Q: The target is a bacterial HMA domain-containing protein, with this sequence: MKRVIEVEGMCCERCAERAEKKLRLLDGVSGAKANFKKGVIFVETELPDEALSACVTEAGFTVKCIRERRGLFG

The starting minibinder is: SALMAWMKKFDERFLDIVEDFEVAARKAKSRRAIRRLKRKFRRRIRKLIRDGRRDARKLLREEKSRRMKRMIRRMYRRAMRNIHKQSRAILAAH

Structure prediction before any mutation:
């Protein structure tokens, strides 16, 4: 399942890389890609929103919302 | 494969368009701003569909296998169905 985490405080590529690395360390995360210009992180996981939020907050960013996104191909 | 590469690229482009809209819409302060964002979203989706159709036709022309041609057509139809369905839902939510 792809999740989209909208964040504040992710202002550069280093911040994006830090967010990606922290999320990838969680058990159950198979992919993470951060885009600091959009202020979003794309995560492939079945983990609950609370776990994702806690991880991103610990990394130093503010979570604004978390959305589910289904791919075009299922 | 060429099909897998196309599917990945097409899916990523759709996601970019969607999230640009969602982030901007969350921050919008007026109904006029929302209407402008919806117009831009529709324009970008139309372009994505045109580009996707062109790319899918190229894949079909270059592919020799009947089995693979059937798969390309199946994936293309699925993508178009889902783009329309998800785009309508996104626009309706705002």
């Amino acid at each position: 399942m792809k999740r989209v985490i909208e964040v504040e405080g992710m202002c550069c590529e280093r911040c994006a890389e830090r967010a990606e690395k922290k999320l990838r360390l969680l058990d159950g995360v198979s992919g993470a890609k951060a885009n600091f210009k959009k202020g979003v992180i794309f995560v492939e996981t079945e983990l609950p929103d609370e776990a994702l939020s806690a991880c991103v907050t610990e990394a130093g960013f503010t979570v604004k919302c978390i959305r589910e996104r289904r791919g075009l191909f299922g | 494969s060429a099909l897998m590469a196309w599917m990945k690229k097409f899916d990523e482009r759709f996601l970019d368009i969607v999230e640009d809209f969602e982030v901007a819409a969350r921050k919008a302060k007026s109904r006029r701003a929302i209407r402008r964002l919806k117009r831009k979203f529709r324009r970008r989706i139309r372009k994505l569909i045109r580009d996707g159709r062109r790319d899918a036709r190229k894949l079909l022309r270059e592919e020799k296998s009947r089995r693979m041609k059937r798969m390309i057509r199946r994936m293309y139809r699925r993508a178009m169905r889902n783009i329309h369905k998800q785009s309508r839902a996104i626009l309706a939510a705002h």

A: All structures and outcomes here are computed predictions, and none has been confirmed by experiment.

Q: What do L15M and E19T do in the first step?

A: Binder Leu15 rests against target Phe42 and Arg69, while Glu19 touches target Val4 and Phe42 and forms salt bridges with Arg67 and Arg69. The mutant ranks better and becomes the template for further mutations. Met15 lies against target Lys2 and Arg69, Thr19 meets Val40 and Phe42, and binder Glu22 now pairs with both arginines. A shorter side chain may suit position 19 while a neighbour supplies the charge, though neither mutation is tested alone.

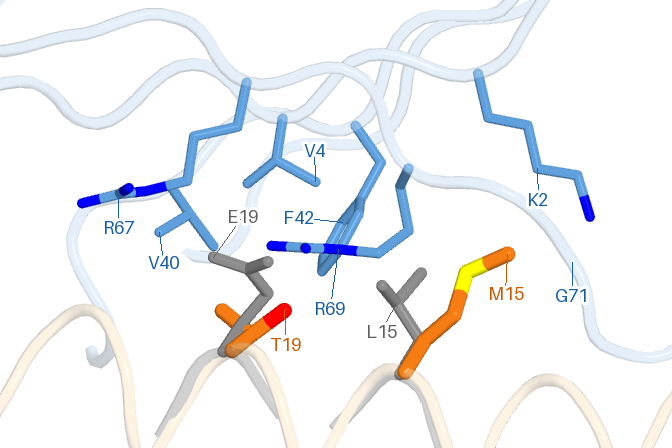
E19T and L15M, with old side chains gray, new ones orange, and target residues including Lys2, Val40, Phe42 and Arg69 blue. Throughout, dashed lines are the polar contacts of just the one model drawn; the text counts only contacts that most of the models share.

Q: What about E22L, V23I, A33E and L59M?

A: Binder Glu22 pairs with target Arg67 and Arg69, and Val23 touches target Glu6; Ala33 and Leu59 make no lasting contact. Predicted affinity falls sharply, so the template stays. Leu22 still touches Arg67, and Ile23 shifts to target Val40. With neutral threonine at binder position 19, removing Glu22 probably leaves the arginines without an acidic partner.

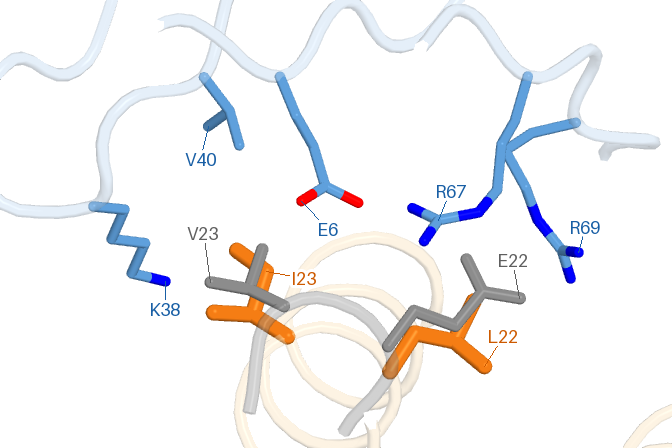
E22L and V23I with target Glu6, Val40, Arg67 and Arg69.

Q: And M75S with A79S?

A: Met75 and Ala79, on the binder's third helix, both touch target Phe73. The ranking is essentially unchanged, and the template is kept. Both serines still reach the ring, which suggests that neither position needs a large hydrophobic side chain.

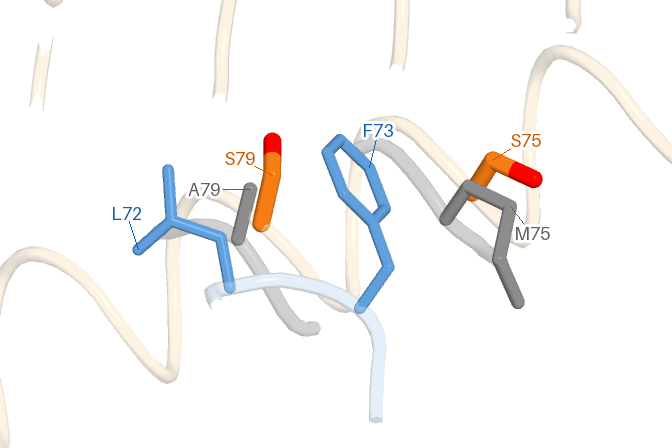
A79S and M75S beside target Leu72 and Phe73.

Q: How do M15K and D20E fare?

A: Binder Met15 contacts target Lys2 and Arg69, and Asp20 pairs with target Lys38. This design ranks far worse and is dropped. Lys15 lies against target Phe42 and Arg69, while Glu20 finds no stable partner. The cost could come from adding positive charge beside an arginine, from losing the Lys38 salt bridge, or both.

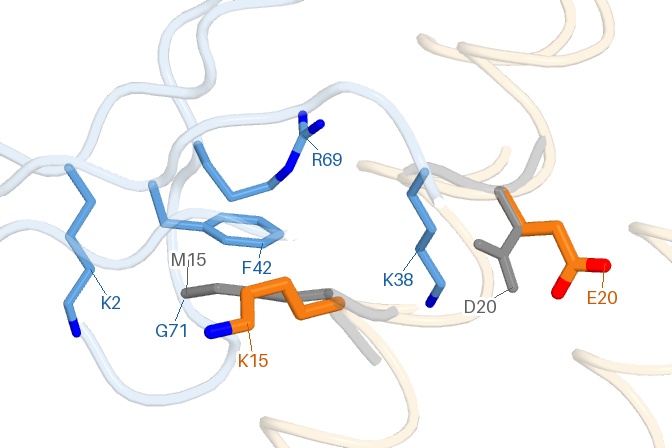
M15K and D20E with target Lys2, Lys38, Phe42 and Arg69.

Q: What happens with F10Y, F14A, D16E and R26N?

A: Both binder phenylalanines touch target Leu72, and Asp16 pairs with target Lys38. Binder Arg26 bridges to target Glu6 and lies along Lys64. Predicted affinity is much lower, and the template stands. Tyr10 only grazes Leu72, Ala14 and Glu16 keep their partners, and Asn26 offers Glu6 just a hydrogen bond. Thinner hydrophobic cover on Leu72 and the lost charge pair are both plausible causes.

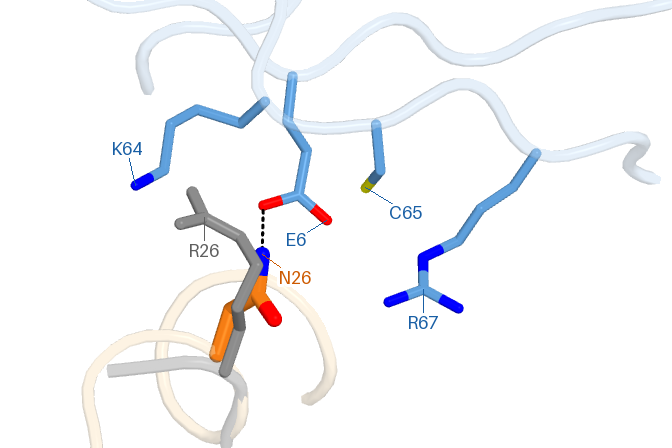
R26N with target Glu6, Lys64, Cys65 and Arg67.

Q: What comes of D11I, E22K, R26F and M75Q?

A: Binder Asp11 pairs with target Lys2, hydrogen-bonds to the Leu72 backbone and, like binder Met75, touches Phe73. Glu22 pairs with target Arg67 and Arg69, and Arg26 with target Glu6. The mutant ranks far worse and is discarded. It cannot be placed reliably on the target, so its contacts are unknown, but stripping away so much complementary charge is a likely cause.

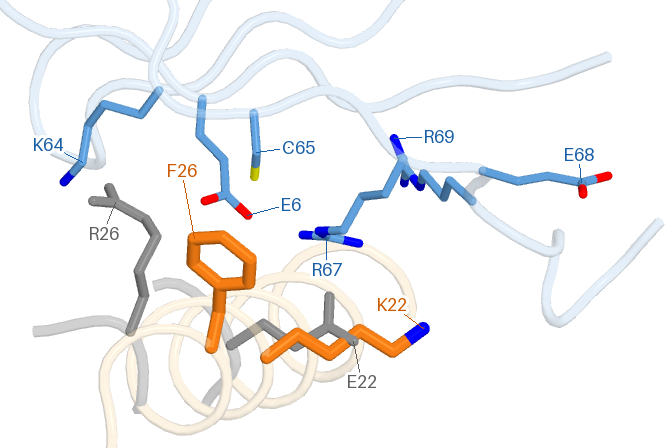
R26F and E22K with target Glu6, Lys64, Arg67 and Arg69.

Q: And D16K together with N82I?

A: Binder Asp16 pairs with target Lys38, and Asn82 hydrogen-bonds to the backbone of target Leu72. Predicted affinity falls steeply, leaving the template as it is. Lys16 has no settled contact, and Ile82 touches Leu72 without the hydrogen bond. Nearby, binder Arg78 switches from the backbone of target Phe73 to that of Leu72, and binder Gln86 lets go of target Gly71. Lysine probably suits this basic surface poorly, and an isoleucine side chain cannot satisfy backbone polar groups.

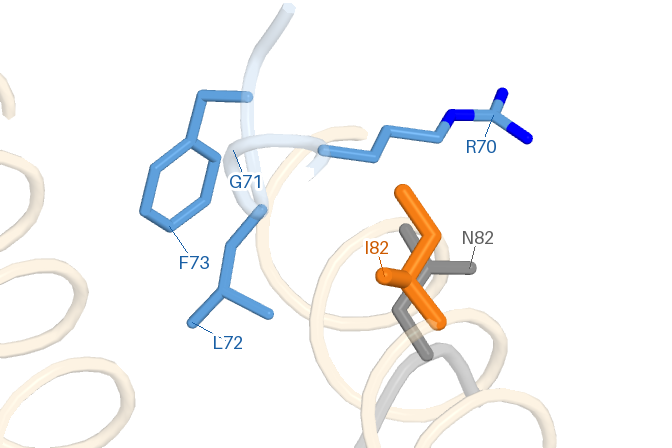
N82I with target Arg70, Gly71, Leu72 and Phe73.

Q: What do D11N, T19D, E22L and V23I do?

A: Binder Asp11 contacts target Lys2, Leu72 and Phe73, and Thr19 touches target Val40 and Phe42. Glu22 pairs with target Arg67 and Arg69, and Val23 meets target Glu6. Predicted affinity rises, and this design becomes the template. Asp19 takes over both arginines while touching Phe42, Leu22 lies against Arg67, and Ile23 reaches Val40. Asn11 gives up Lys2 but keeps the hydrogen bond to the Leu72 backbone. Binder Glu12 and Asp16 now also pair with Arg69, and Met15 extends to target Arg70 and Gly71.

E22L and V23I were part of a much worse design earlier. The likely difference is that Asp19 now supplies the charge that position 22 gives up.

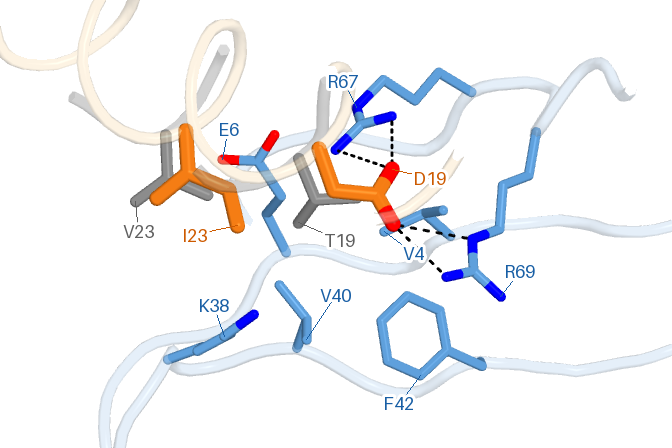
T19D and V23I with target Val40, Phe42, Arg67 and Arg69.

Q: How about F10V, N11G, E12A and D19N?

A: Binder Phe10 and Asn11 contact target Leu72, Glu12 pairs with target Arg69, and Asp19 with both Arg67 and Arg69. The result ranks far worse and is set aside. No dependable binding arrangement emerges. Neutralizing the acids probably costs salt bridges, and glycine may also loosen the binder's first helix.

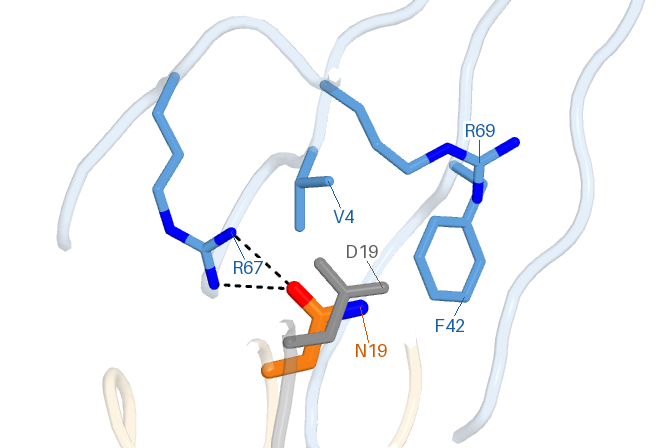
D19N with target Val4, Phe42, Arg67 and Arg69.

Q: What is the effect of D19E and M75V?

A: Binder Asp19 bridges target Arg67 and Arg69, and Met75 sits against target Phe73. Predicted affinity is far lower, so neither mutation is kept. Glu19 touches target Val4 and Phe42 and holds Arg67, but Arg69 loses its salt bridges to binder positions 12, 16 and 19. Val75 hardly reaches Phe73. Since serine was tolerated at 75, the likelier cause is glutamate's extra methylene misplacing the charge.

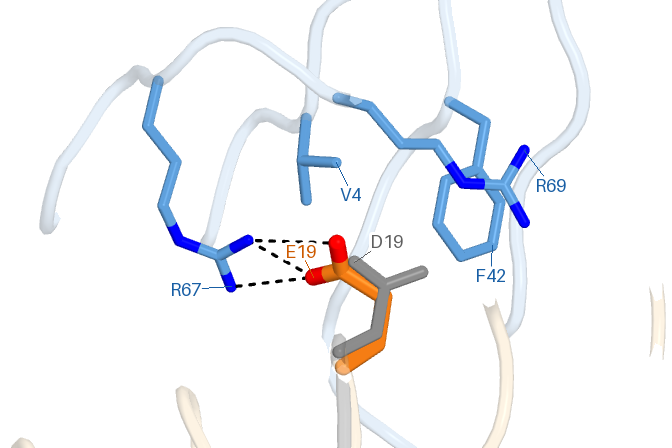
D19E beside target Val4, Phe42, Arg67 and Arg69.

Q: And L22F with I23V?

A: Binder Leu22 touches target Arg67, and Ile23 touches target Val40. The pair ranks worse, and the template holds. Phe22 stays on Arg67, Val23 trades Val40 for target Glu6, and binder Glu12 loses target Arg69. Either the bulkier ring or the lost hydrophobic contact could be responsible; this step cannot separate them.

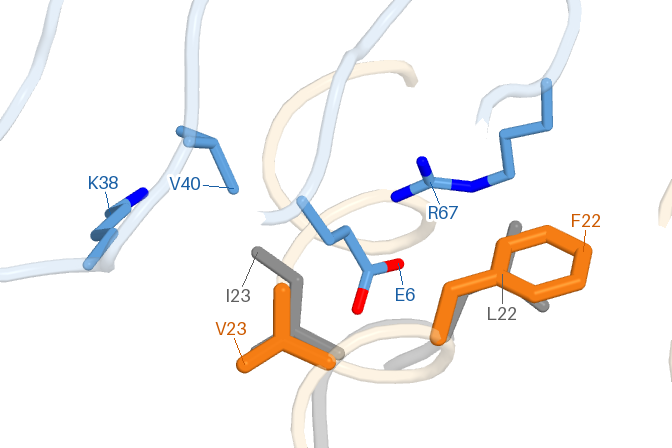
I23V and L22F with target Glu6, Val40 and Arg67.

Q: What follows from M7Y, N11D, D16E and L22F?

A: Binder Met7 and Asn11 touch target Phe73, with Asn11 also bonded to the Leu72 backbone. Asp16 pairs with target Arg69, and Leu22 meets target Arg67. Predicted affinity falls, and the mutations are left behind. Tyr7, Asp11 and Phe22 preserve those contacts, but Glu16 turns to target Lys38, and binder Asp19 loses its bridge to Arg67. Poorer pairing with the arginines may explain the decline.

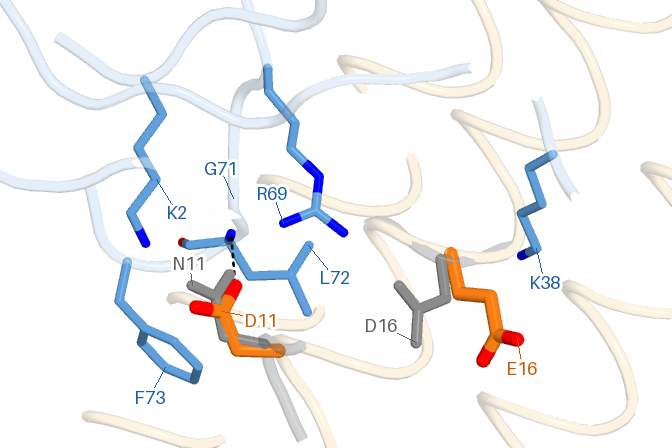
N11D and D16E with target Lys38, Arg69, Leu72 and Phe73.

Q: How does the design respond to L22F, R26Q, R78Q and A79W?

A: Binder Leu22 touches target Arg67, and Arg26 pairs with target Glu6. Binder Arg78 and Ala79 contact target Phe73, the arginine also bonding to its backbone. It ranks much worse than the template, which stays. Gln26 only brushes the target, and Gln78 loses the backbone bond. Phe22 keeps Arg67, while Trp79 touches Phe73 and target Leu72, which binder Phe10 no longer reaches. Lost polar contacts and crowding by tryptophan may both contribute.

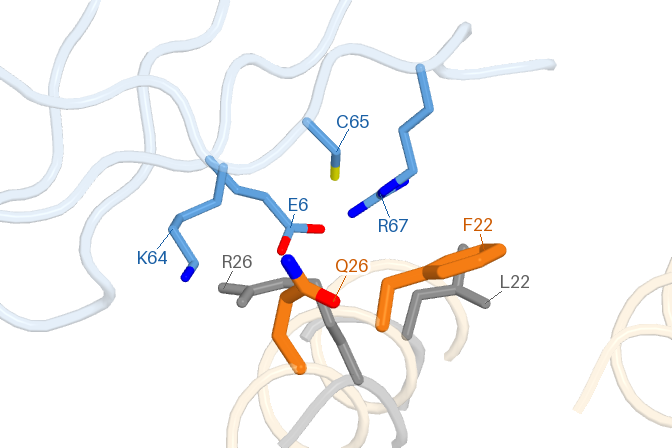
R26Q and L22F with target Glu6, Lys64, Cys65 and Arg67.

Q: What about F14Y, M15Q, D16A and D19E?

A: Binder Phe14 touches target Leu72, and Met15 lies along target Arg69 to Gly71. Both aspartates pair with Arg69, and Asp19 also with target Arg67. Predicted affinity falls a long way, so nothing carries forward. Tyr14 keeps Leu72 and Gln15 bonds to the target's Arg70 backbone, but Ala16 loses contact and Glu19 bridges only to Arg67. As in the earlier D19E design, Arg69 loses its acidic partners, which is probably costly.

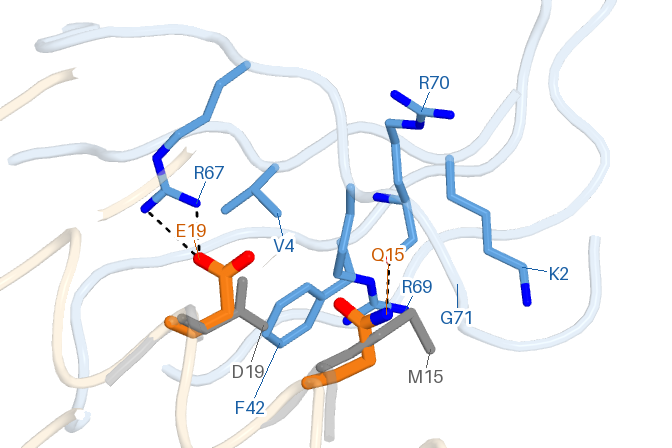
D19E and M15Q with target Phe42, Arg67, Arg69 and Arg70.

Q: And F10M, E12D, L22F and R26H?

A: Binder Phe10, Glu12, Leu22 and Arg26 contact target Leu72, Arg69, Arg67 and Glu6, respectively. This combination ranks far worse and is dropped. Met10 scarcely meets Leu72, Asp12 has no steady partner, and Phe22 remains on Arg67. His26 replaces the Glu6 salt bridge with a hydrogen bond. Shorter reach at 12 and weaker charge at 26 are plausible contributors.

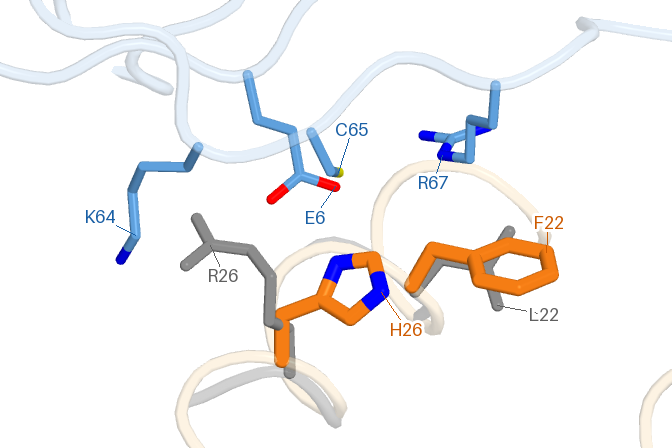
R26H and L22F with target Glu6, Lys64, Cys65 and Arg67.

Q: What do N11D and I23V do as a pair?

A: Binder Asn11 bonds to the target's Leu72 backbone and touches Phe73, while Ile23 meets target Val40. Predicted affinity is about level, and the template is retained. Asp11 makes the same contacts, and Val23 moves to target Glu6. Both mutations seem tolerated, which points to L22F as the likelier burden in its earlier pairing with I23V.

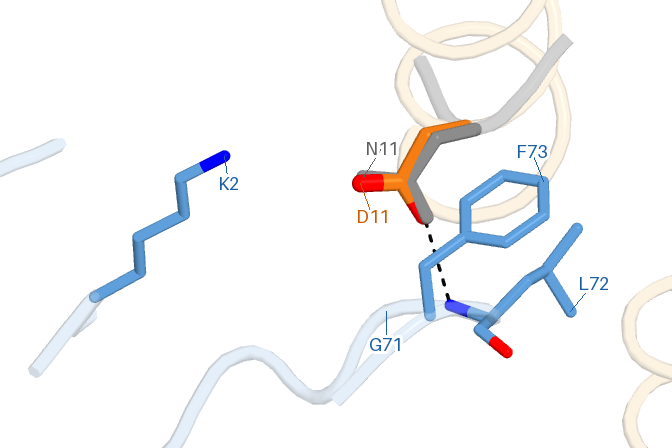
N11D with target Lys2, Gly71, Leu72 and Phe73.

Q: How do N11L, D16E, L22Y and N82L turn out?

A: Both binder asparagines hydrogen-bond to the backbone of target Leu72. Asp16 pairs with target Arg69, and Leu22 touches target Arg67. Predicted affinity is much lower, and the template stays. The modelled complex is too uncertain to read contacts from. Leucine side chains cannot make those hydrogen bonds, so the hold on the target's loop may be lost.

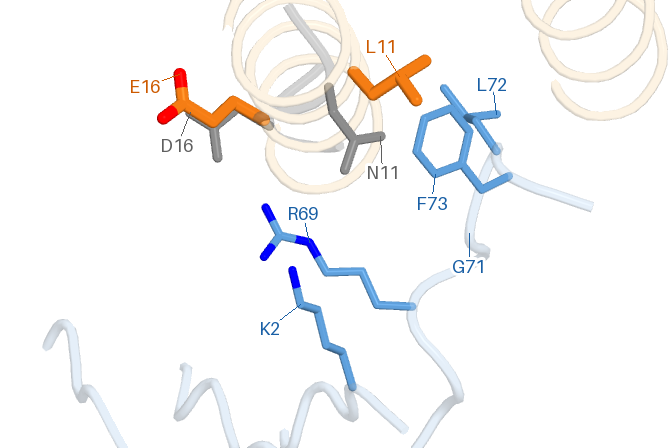
N11L and D16E with target Arg69, Gly71, Leu72 and Phe73.

Q: What happens with M7S, F14I, R26L and R78G?

A: Binder Met7 and Arg78 contact target Phe73, Phe14 touches target Leu72, and Arg26 pairs with target Glu6. The design ranks far worse and is not kept. Its position on the target is unresolved, though it plausibly suffers from weakening both ends of the interface at once.

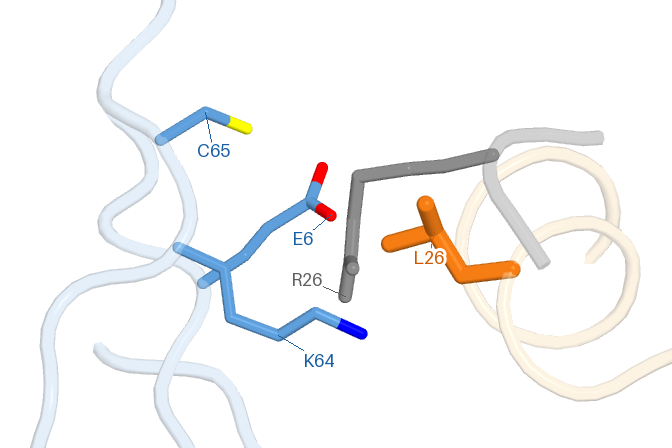
R26L with target Glu6, Lys64 and Cys65.

Q: And E12F, M15R, R26K and R78E?

A: Binder Glu12 and Met15 contact target Arg69, Arg26 pairs with target Glu6, and Arg78 bonds to the target's Phe73 backbone. Predicted affinity falls heavily, and the template is unchanged. Phe12 makes no lasting contact, Arg15 bonds to the Arg69 backbone but sits near target Lys2, and binder Asp16 leaves Arg69 for target Lys38. Lys26 keeps Glu6 but approaches target Arg67, and Glu78 bonds to the target's Gly74 backbone instead. Charge repulsion and the lost Arg69 salt bridges probably outweigh the new hydrogen bonds.

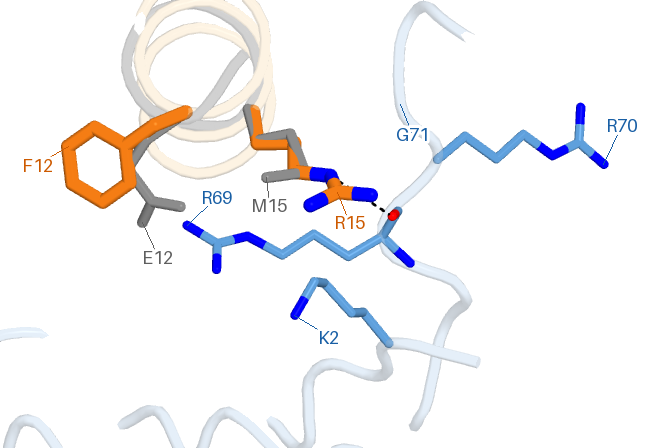
M15R and E12F with target Lys2, Arg69, Arg70 and Gly71.

Q: Which design is best overall?

A: The template from the eighth step, which ranks far better than the start and has a confidently predicted interface. It carries D11N, L15M, E19D, E22L and V23I: SALMAWMKKFNERFMDIVDDFLIAARKAKSRRAIRRLKRKFRRRIRKLIRDGRRDARKLLREEKSRRMKRMIRRMYRRAMRNIHKQSRAILAAH

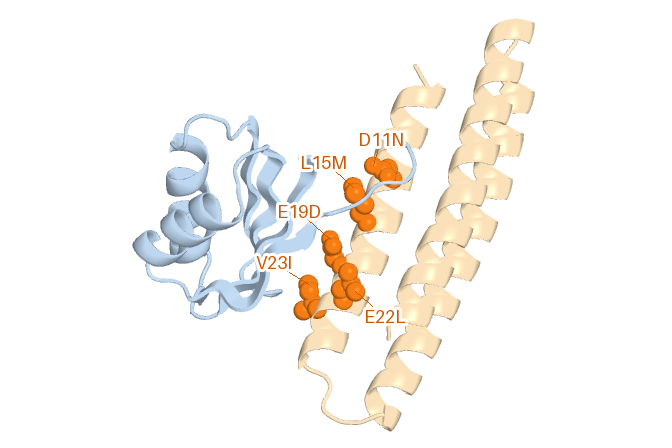
The final complex, with the target pale blue, the binder pale orange and side chains that differ from the start as orange spheres.

Q: What does this target want from a binder?

A: Every step combines mutations, so single-position preferences are inferences. The predictions favor acids along the binder's first helix: Asp19 bridging target Arg67 and Arg69, Glu12 and Asp16 also facing Arg69, and Asp20 facing target Lys38. Length appears to matter as well as charge, with aspartate preferred to glutamate at 19. Around these, they favor Met15 along the target's loop, Leu22 once Asp19 supplies the charge, isoleucine or valine at 23, and Arg26 against target Glu6.

At target Leu72 and Phe73, they favor hydrophobic cover from binder Met7, Phe10 and Phe14, plus hydrogen bonds to the target backbone from asparagine or aspartate at 11, Arg78 and Asn82. Binder positions 75 and 79 tolerate serine.

The predictions argue against positive charge at binder positions 15 and 16, aromatic rings at 22, hydrophobic replacements at 11 and 82, giving up Arg26, and leaving target Arg67 and Arg69 without an acidic partner.